A minibinder against DinB from Paenibacillus

The target is the damage-inducible protein DinB from Paenibacillus, possibly a single domain of it.

Target sequence: MIITPIFNQLNIAIQSLIHMSEQFTEEELSKCPITNKRSMMEVLIHIAVICRADYVISCEATIDEMSEFYKRNEPITLSEIRRDLSANYQYLYQVYAGYTQEELHEIKTSYWGVSYSRYEWLLEIVAHVYHHRGQLHSMLAQNVRDPLVALFQ

The site is mostly helical, with loops alongside. It offers nonpolar and aromatic side chains (Ile63, Met66, Tyr70, Tyr111, Trp112), acids (Asp54, Glu74, Glu124) and bases (Lys37, Arg38, Lys71). The binder has 91 residues and meets the site mainly through its third helix, helped by the second and fourth.

Starting binder: SAEVRRRIIDLLLELLKAVDEGNPDEAVKLLIRLLAVVADDDDDDSKDIRAQLRVLLQAVSRDGGSFDEKFKEAMRKMIEALLRRVRDDAQ

In silico complex, binder last:
């Protein structure tokens, strides 16, 4: 399937994030290294929902529907974060595996007005996760210690 | 408290200005500060406010710094709704 290589790359990012989270305590991750910036824990929480949140956005969810989504999808502990990293990846895979070629080319518009095909939305999700993995890795290396994780295969 | 509420109102007014001026970097900073101010509250109203702030933050963070008028109007409406909600909680 045309999506399989994309999910292979997304899985690399998700598994490395799970591995990173296992190397640090909640106390270490709750540090706020720059005033008015997210803590490392807040970045992790954000990443944990991306696969599901961005998928719902790509289904043309309204502002109110997304507000309800975030209210219901707020992991708090590292255990919940790791569960959600894995579960939201698997959910995204299941829904994309069910799309036909024609469905993958359908244009979907976010509540802020950006339009991509479903296929490009999947690529956007991968890029979004990798962007924040880079952010988190840099924050950990600078403020706690180098994570012992292979970032790529 | 009244002091926390006043700070939220001040930050929301600054956010409205940042959106009107098309300044996404400032809008992101203000949204993160707002989320921090409401982070400890567990009541249903605070959860709704945080969820709406995350919707705004997601949109502003992904826009790449170009705010068209349709985008600004949508953001303005949400910020004004938040202002009304915070002011009404003074009851």
């Amino acid at each position: 399937m045309i999506i399989t290589p994309i999910f292979n790359q997304l899985n690399i990012a998700i598994q490395s994030l799970i591995h990173m989270s296992e190397q640090f305590t909640e106390e270490e991750l709750s540090k706020c290294p720059i005033t008015n910036k997210r803590s490392m824990m807040e970045v992790l929480i954000h990443i944990a929902v991306i696969c599901r949140a961005d998928y719902v956005i790509s289904c043309e969810a309204t502002i109110d529907e997304m507000s309800e989504f975030y209210k219901r999808n707020e992991p708090i502990t590292l255990s919940e974060i790791r569960r959600d990293l894995s579960a939201n990846y698997q959910y995204l895979y299941q829904v994309y595996a069910g799309y036909t070629q024609e469905e993958l080319h359908e244009i979907k518009t976010s509540y802020w007005g950006v339009s991509y095909s479903r296929y490009e939305w999947l690529l956007e999700i991968v890029a979004h996760v990798y962007h924040h993995r880079g952010q988190l890795h840099s924050m950990l290396a600078q403020n706690v210690r180098d994570p012992l994780v292979a970032l790529f295969q | 408290s009244a002091e926390v509420r006043r700070r939220i109102i001040d930050l929301l007014l600054e956010l409205l200005k940042a959106v009107d001026e098309g300044n996404p970097d400032e809008a992101v900073k203000l949204l993160i500060r707002l989320l921090a101010v409401v982070a400890d509250d567990d009541d249903d109203d605070s959860k709704d406010i945080r969820a709406q702030l995350r919707v705004l933050l997601q949109a502003v963070s992904r826009d790449g710094g170009s705010f068209d008028e349709k985008f600004k109007e949508a953001m303005r409406k949400m910020i004004e709704a938040l202002l009304r909600r915070v002011r009404d909680d003074a009851q």

All structures and outcomes here are computed predictions, and none comes from an experiment. Each step mutates the current lead, initially the starting binder, and is compared with it.

Step 1. Changing lysine 47 to glutamine, in helix 3, makes the design rank worse. The lysine lies against the target's Lys71. The glutamine cannot be placed with confidence, so contacts do not explain the drop, and the mutation is discarded.

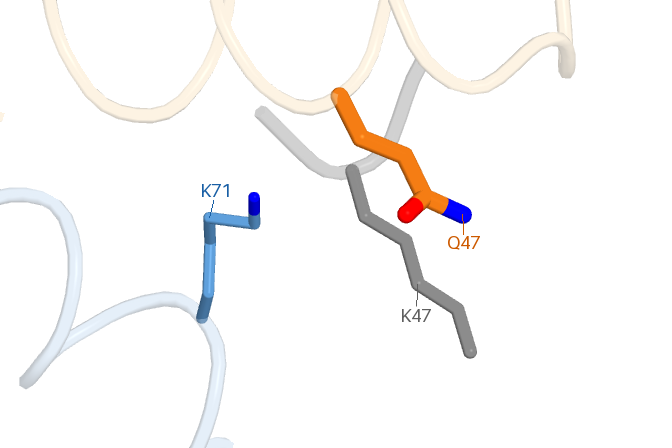
Lysine 47 to glutamine beside Lys71, with the old side chain in gray, the new one in orange and target residues in blue. Only one of the repeated predictions is pictured each time, with dashes for its possible hydrogen bonds; the text goes by what most predictions agree on, which may be fewer bonds.

Step 2. With isoleucine 32 to glutamate and glutamine 58 to aspartate, computed binding goes up sharply. In helix 2, the isoleucine rests on the target's Asn36, Lys37 and Arg38, whereas the glutamate forms a salt bridge with Arg38, a plausible match for this basic loop. In helix 3, position 58 gives up the target's Asp54 and Ile57 for a hydrogen bond to Tyr70, staying against Trp112. Either mutation could supply the gain, and both enter the current lead.

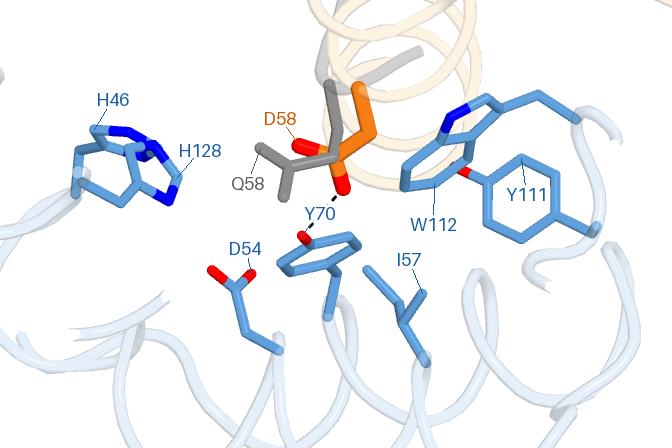
Glutamine 58 to aspartate, with target residues including Asp54, Ile57, Tyr70 and Trp112.

Step 3. Alanine 51 to glycine is inferior by the score. The alanine in helix 3 fits against the target's Ser67, Tyr70 and Lys71, while glycine only grazes Ser67 and Tyr70. Losing the methyl group probably leaves a gap and may loosen the helix. Alanine stays.

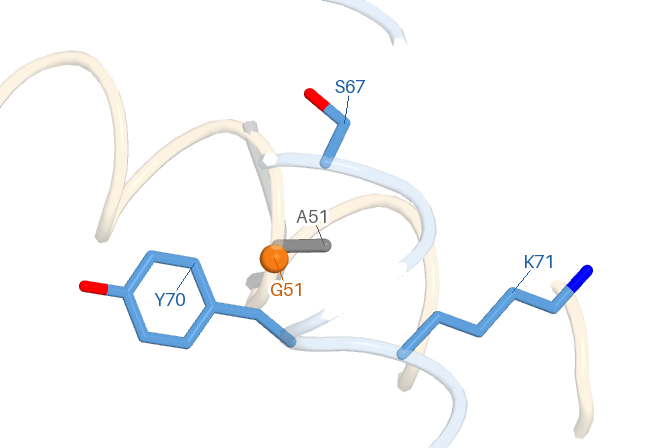
Alanine 51 to glycine, facing the target's Ser67, Tyr70 and Lys71.

Step 4. Arginine 50 to alanine, together with arginine 62 to lysine, sends computed binding far down. Alanine loses the salt bridge to the target's Glu74. Lysine still pairs with the target's Asp54 and Glu124 but lacks the arginine's backbone hydrogen bond with Trp112. The binder's Asp44 also parts from the target's Lys71. The cost cannot be divided between the mutations, and neither is kept.

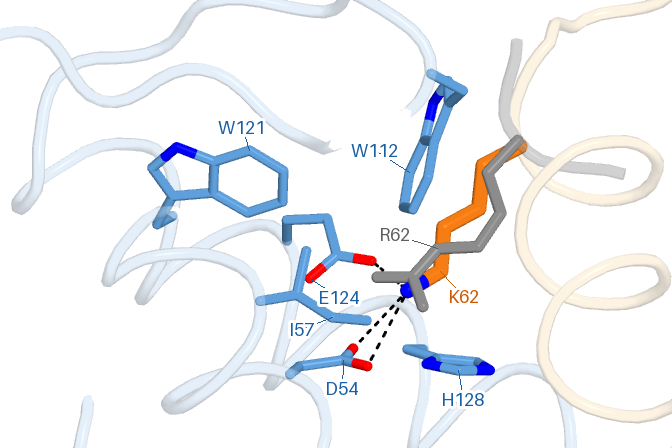
Arginine 62 to lysine near the target's Asp54, Trp112, Glu124 and His128.

Step 5. The design ranks much worse with glutamate 32 to tyrosine and arginine 62 to tyrosine. The new Tyr32 hydrogen-bonds to the target's Arg38, and Tyr62 to its Asp54 and His128, with both rings packing on the surface. The salt bridges at both positions disappear, however, suggesting that neutral contacts are a poor substitute at one or both. The current lead is unchanged.

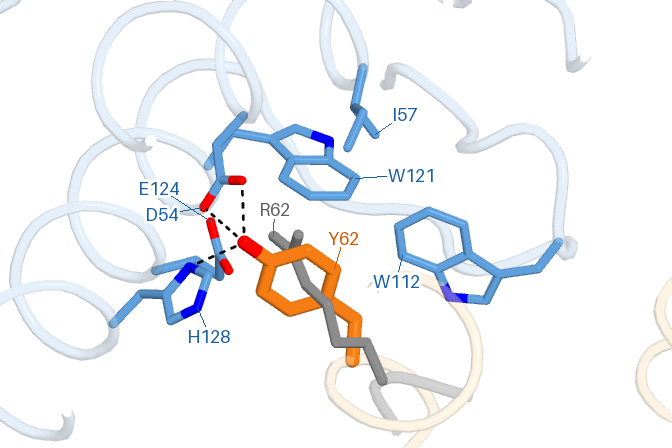
Arginine 62 to tyrosine among the target's Asp54, Trp112, Glu124 and His128.

Step 6. Computed binding goes down for arginine 50 to lysine plus aspartate 63 to glutamate. Lysine preserves the salt bridge to the target's Glu74. In the loop after helix 3, the aspartate only brushes the target's Trp112 and Val114, and glutamate finds no lasting partner. These small differences do not clearly account for the result. Both mutations are dropped.

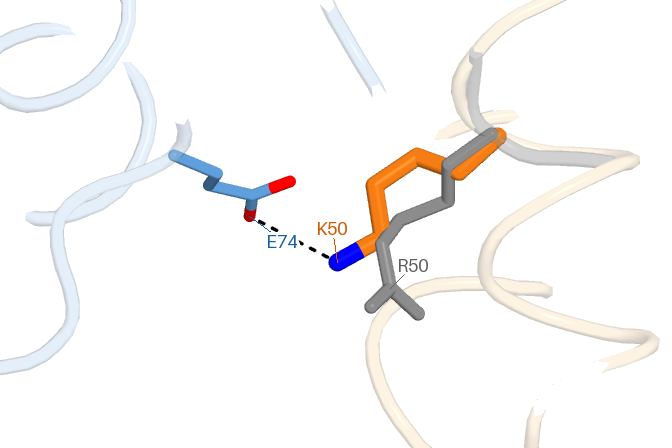
Arginine 50 to lysine opposite the target's Glu74.

Step 7. Arginine 7 to tyrosine, in helix 1, leaves the ranking about level. The arginine barely reaches the target's Asn36, whereas tyrosine packs against it and forms a hydrogen bond. A polar contact at the rim may gain little over contact with water. Arginine remains.

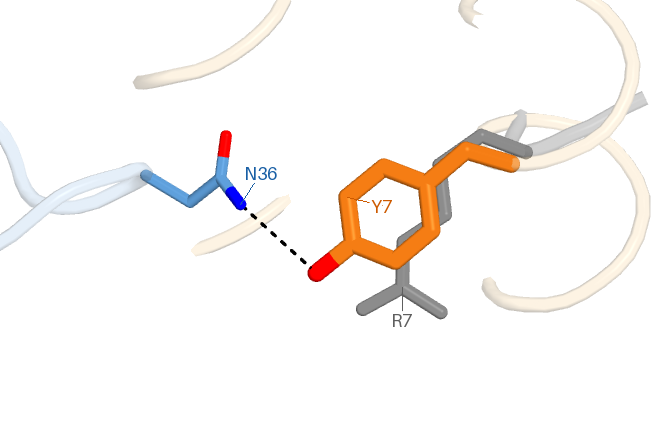
Arginine 7 to tyrosine next to the target's Asn36.

Step 8. Glutamine 52 to asparagine, combined with arginine 54 to tyrosine, is superior by the score. The shorter amide turns a glancing contact with the target's Ser67 into a hydrogen bond. Tyrosine gives up the arginine's contacts with the target's His46, stays on Tyr70 and hydrogen-bonds to Glu74. Its ring and hydroxyl seem suited to an aromatic surface beside an acid, though its share of the gain is unknown. Both helix 3 mutations carry forward.

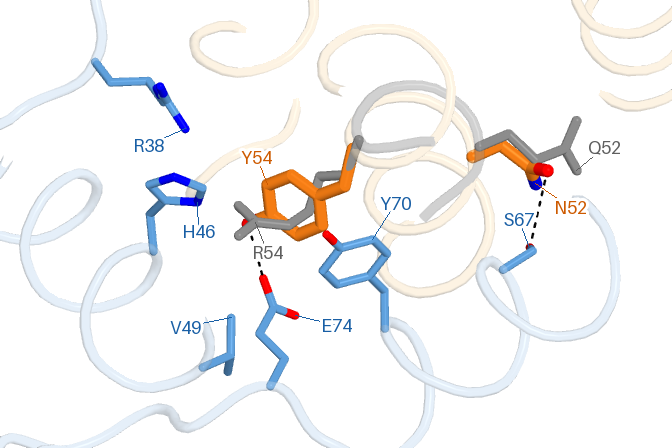
Glutamine 52 to asparagine and arginine 54 to tyrosine, with the target's His46, Ser67, Tyr70 and Glu74.

Step 9. Pairing aspartate 58 to methionine with arginine 62 to lysine drives computed binding steeply down. Methionine lies against the target's Ile57, Trp112 and His128 but loses the hydrogen bond to Tyr70. Lysine keeps the salt bridge to the target's Glu124, without the one to Asp54 or the backbone bond with Trp112. The added nonpolar contact apparently cannot replace these polar links, and the pair is set aside.

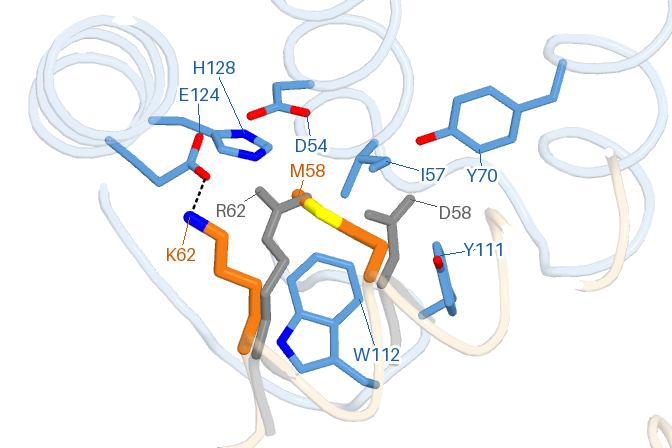
Aspartate 58 to methionine and arginine 62 to lysine, around the target's Asp54, Tyr70, Trp112 and Glu124.

Step 10. Aspartate 48 to serine and aspartate 58 to glutamine together rank worse. Serine exchanges a salt bridge with the target's Lys71 for a hydrogen bond. Glutamine still bonds to the target's Tyr70 but leaves Trp112, and the binder's Arg62 loses its backbone bond with Trp112 while gaining a hydrogen bond to His128. The looser hold on the tryptophan may matter, although it is not tested alone. Both aspartates stay.

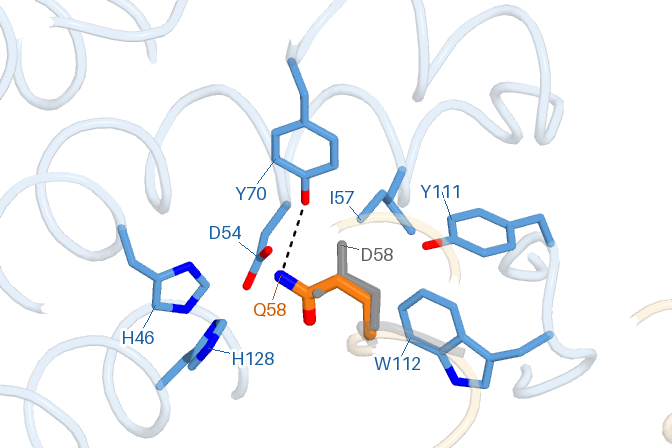
Aspartate 58 to glutamine, with the target's Tyr70, Trp112 and His128.

Step 11. With asparagine 52 to glutamine and arginine 62 to glycine, the design is inferior by the score. Glutamine loses the hydrogen bond to the target's Ser67, and the binder's Tyr54 loses its bond to Glu74. Glycine retains the backbone bond with the target's Trp112 but has no side chain to reach Asp54 or Glu124. Even so, the drop is smaller than with lysine or tyrosine at 62, where the accompanying mutations differ. Neither change is adopted.

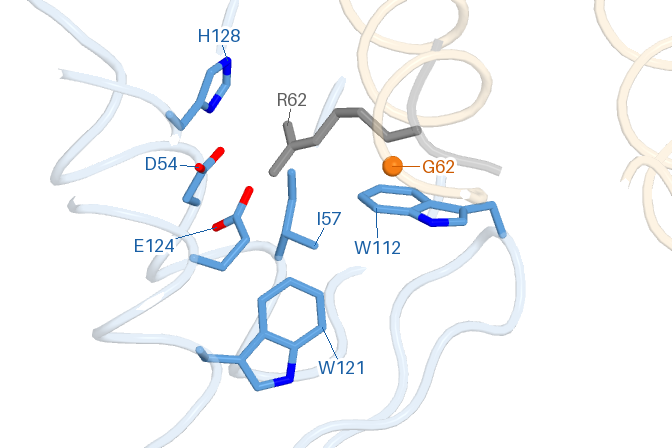
Arginine 62 to glycine beside the target's Asp54, Trp112 and Glu124.

Step 12. Computed binding goes up with alanine 74 to leucine, in helix 4. Alanine has no steady contact with the target, while leucine just reaches its Tyr111 and Trp112. So light a touch explains little, though a larger nonpolar side chain may help fill the space beside these rings or steady the binder's helices. Leucine joins the current lead.

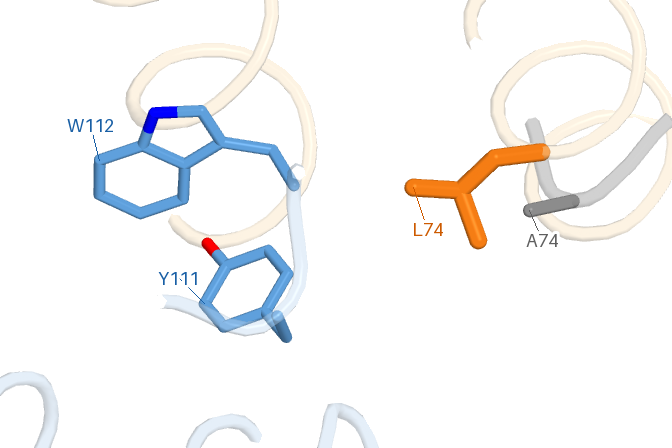
Alanine 74 to leucine near the target's Tyr111 and Trp112.

Step 13. The combination of alanine 39 to aspartate, alanine 59 to leucine and leucine 74 to arginine ranks far worse. Loop position 39 loses its contact with the target's Glu42, perhaps through charge repulsion. Leucine 59 adds the target's Tyr111 to its contact with Trp112, and the new arginine reaches Ile63 and the Tyr111 backbone. Meanwhile the binder's Val55 leaves the target's Ile63 and its Asn52 leaves Ser67, so extra bulk may be displacing helix 3. None of these mutations is kept.

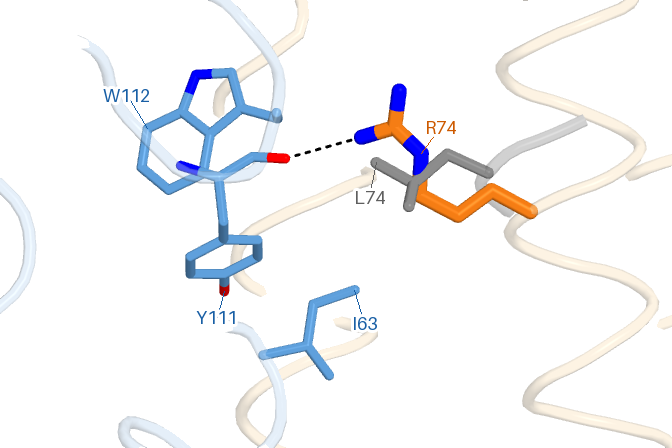
Leucine 74 to arginine, with the target's Ile63, Tyr111 and Trp112.

Step 14. Lysine 47 to arginine, aspartate 48 to threonine and methionine 78 to arginine together rank better. Where the lysine only skims the target, Arg47 forms a salt bridge with its Glu74, bonds to that residue's backbone and packs on Ile76. Threonine holds the target's Lys71 by a hydrogen bond in place of a salt bridge. In helix 4, Arg78 keeps the methionine's packing on the target's Ile63 and adds a salt bridge to Asp64. The binder's Asn52 loses its bond to Ser67. The new charge pairs plausibly help, but no mutation is isolated, and all three carry forward.

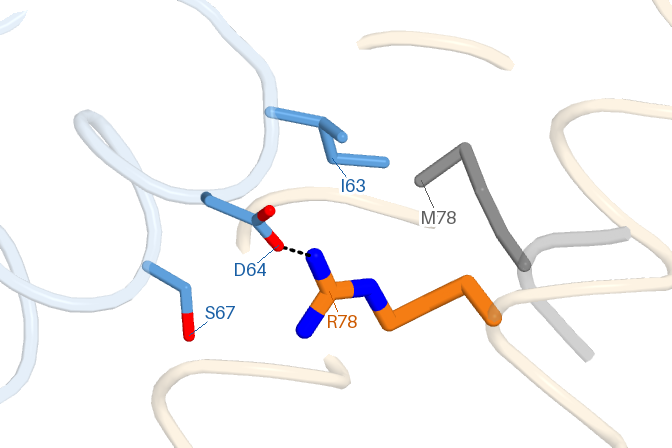
Methionine 78 to arginine beside the target's Ile63, Asp64 and Ser67.

Step 15. Leucine 35 to tyrosine with arginine 50 to threonine is markedly inferior by the score. The leucine in helix 2 packs on the target's Arg38, whereas tyrosine only brushes Glu42, and the binder's Glu32 switches its salt bridge from Arg38 to Lys37. Threonine loses the salt bridge and packing with the target's Glu74, probably for lack of both reach and charge. Either disturbance could be responsible, and the current lead stands.

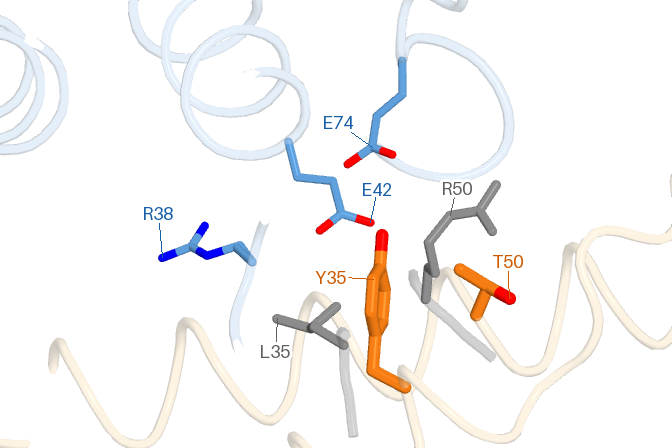
Leucine 35 to tyrosine and arginine 50 to threonine, with the target's Arg38, Glu42 and Glu74.

Step 16. Aspartate 44 to glutamate, early in helix 3, leaves computed binding about the same. Both acids form a salt bridge with the target's Lys71, and glutamate also packs against it. The flexible lysine seems to accommodate either length. Aspartate is retained.

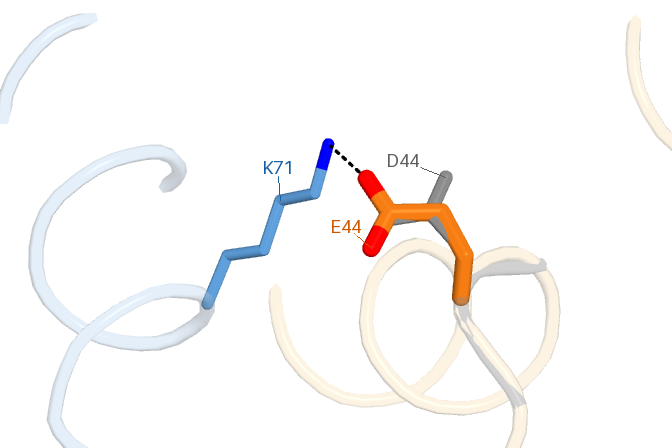
Aspartate 44 to glutamate opposite the target's Lys71.

Step 17. Arginine 33 to glutamine, alongside aspartate 44 to glutamate, ranks roughly even with the current lead. Glutamine rests on the target's Asn36 as arginine does, suggesting that this contact needs no charge. Glutamate again pairs with and packs on the target's Lys71, while the binder's Thr48 stops packing there. Neither mutation is taken up.

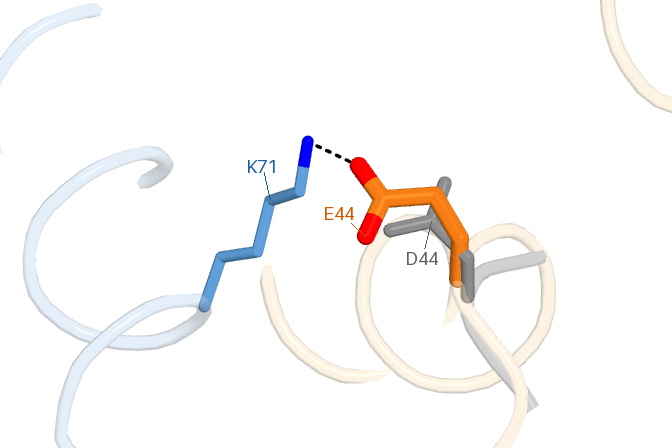
Aspartate 44 to glutamate, shown with the target's Lys71.

Step 18. For alanine 36 to valine plus leucine 74 to tyrosine, computed binding goes down. Valine, in helix 2, extends contact from the target's Asn36 to Lys37 and Arg38. The leucine by now packs on the target's Ile63 and Tyr111, but tyrosine keeps only Ile63, and the binder's Phe71 loses Trp112. The ring may fit this patch poorly, though valine could share the cost. Both are dropped.

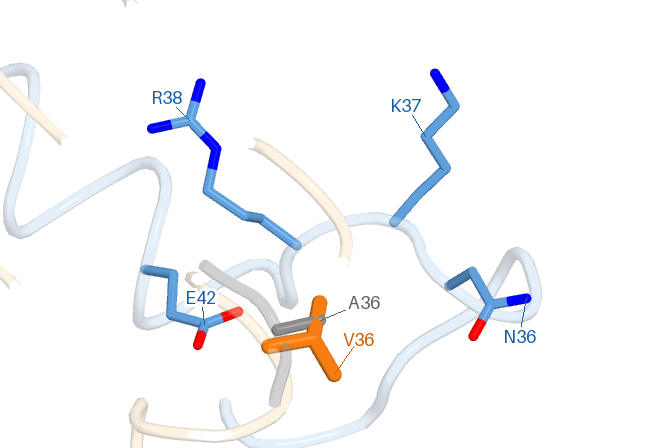
Alanine 36 to valine by the target's Asn36, Lys37, Arg38 and Glu42.

The best design overall comes from step 14. It ranks far better than the start and has a confidently predicted interface. Its new residues are Glu32, Arg47, Thr48, Asn52, Tyr54, Asp58, Leu74 and Arg78.

Final binder: SAEVRRRIIDLLLELLKAVDEGNPDEAVKLLERLLAVVADDDDDDSRTIRANLYVLLDAVSRDGGSFDEKFKELMRKRIEALLRRVRDDAQ

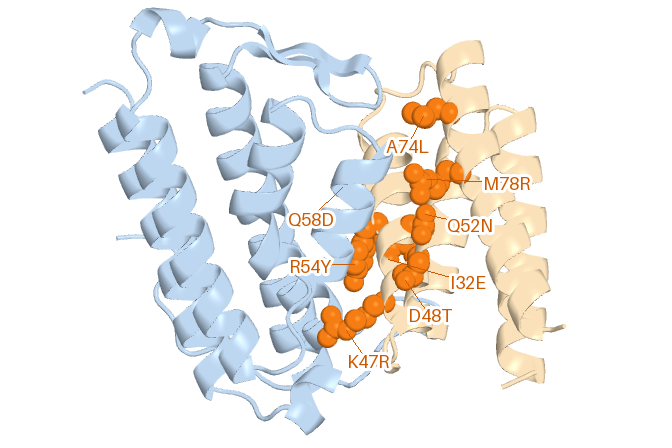
The final complex, with the target in pale blue, the binder in pale orange and side chains that differ from the start as orange spheres.

The predictions favor a nonpolar center on helices 3 and 4. The binder's Ala51 and Val55 cover the target's surface from Ile63 to Lys71, its Ala59 and Phe71 meet Trp112, and its Leu74 lies on Ile63 and Tyr111. Single mutations support alanine over glycine at 51 and leucine over alanine at 74. Beside this center, the favored design sets tyrosine 54 and aspartate 58 against the target's Tyr70.

Around the center, the predictions favor matched charges, although this evidence comes mostly from combined mutations. Arginines at binder positions 47 and 50 face the target's Glu74, one at 62 spans Asp54 and Glu124, and one at 78 reaches Asp64. An acid at binder position 32 answers the target's Arg38, and either acid at 44 suits Lys71, supported by a polar residue at 48. Binder positions 7 and 33 tolerate the replacements tried.

The changes to avoid are replacing Arg50 or Arg62, even with lysine, glutamine at 47, and glycine at 51. Designs with an acid at 39, added bulk at 35, 36 or 59, or arginine or tyrosine at 74 also rank worse, always in company with other mutations. On this target, extra contact often fails to raise computed binding when existing charge pairs or the packing around Trp112 and Ile63 are lost in exchange.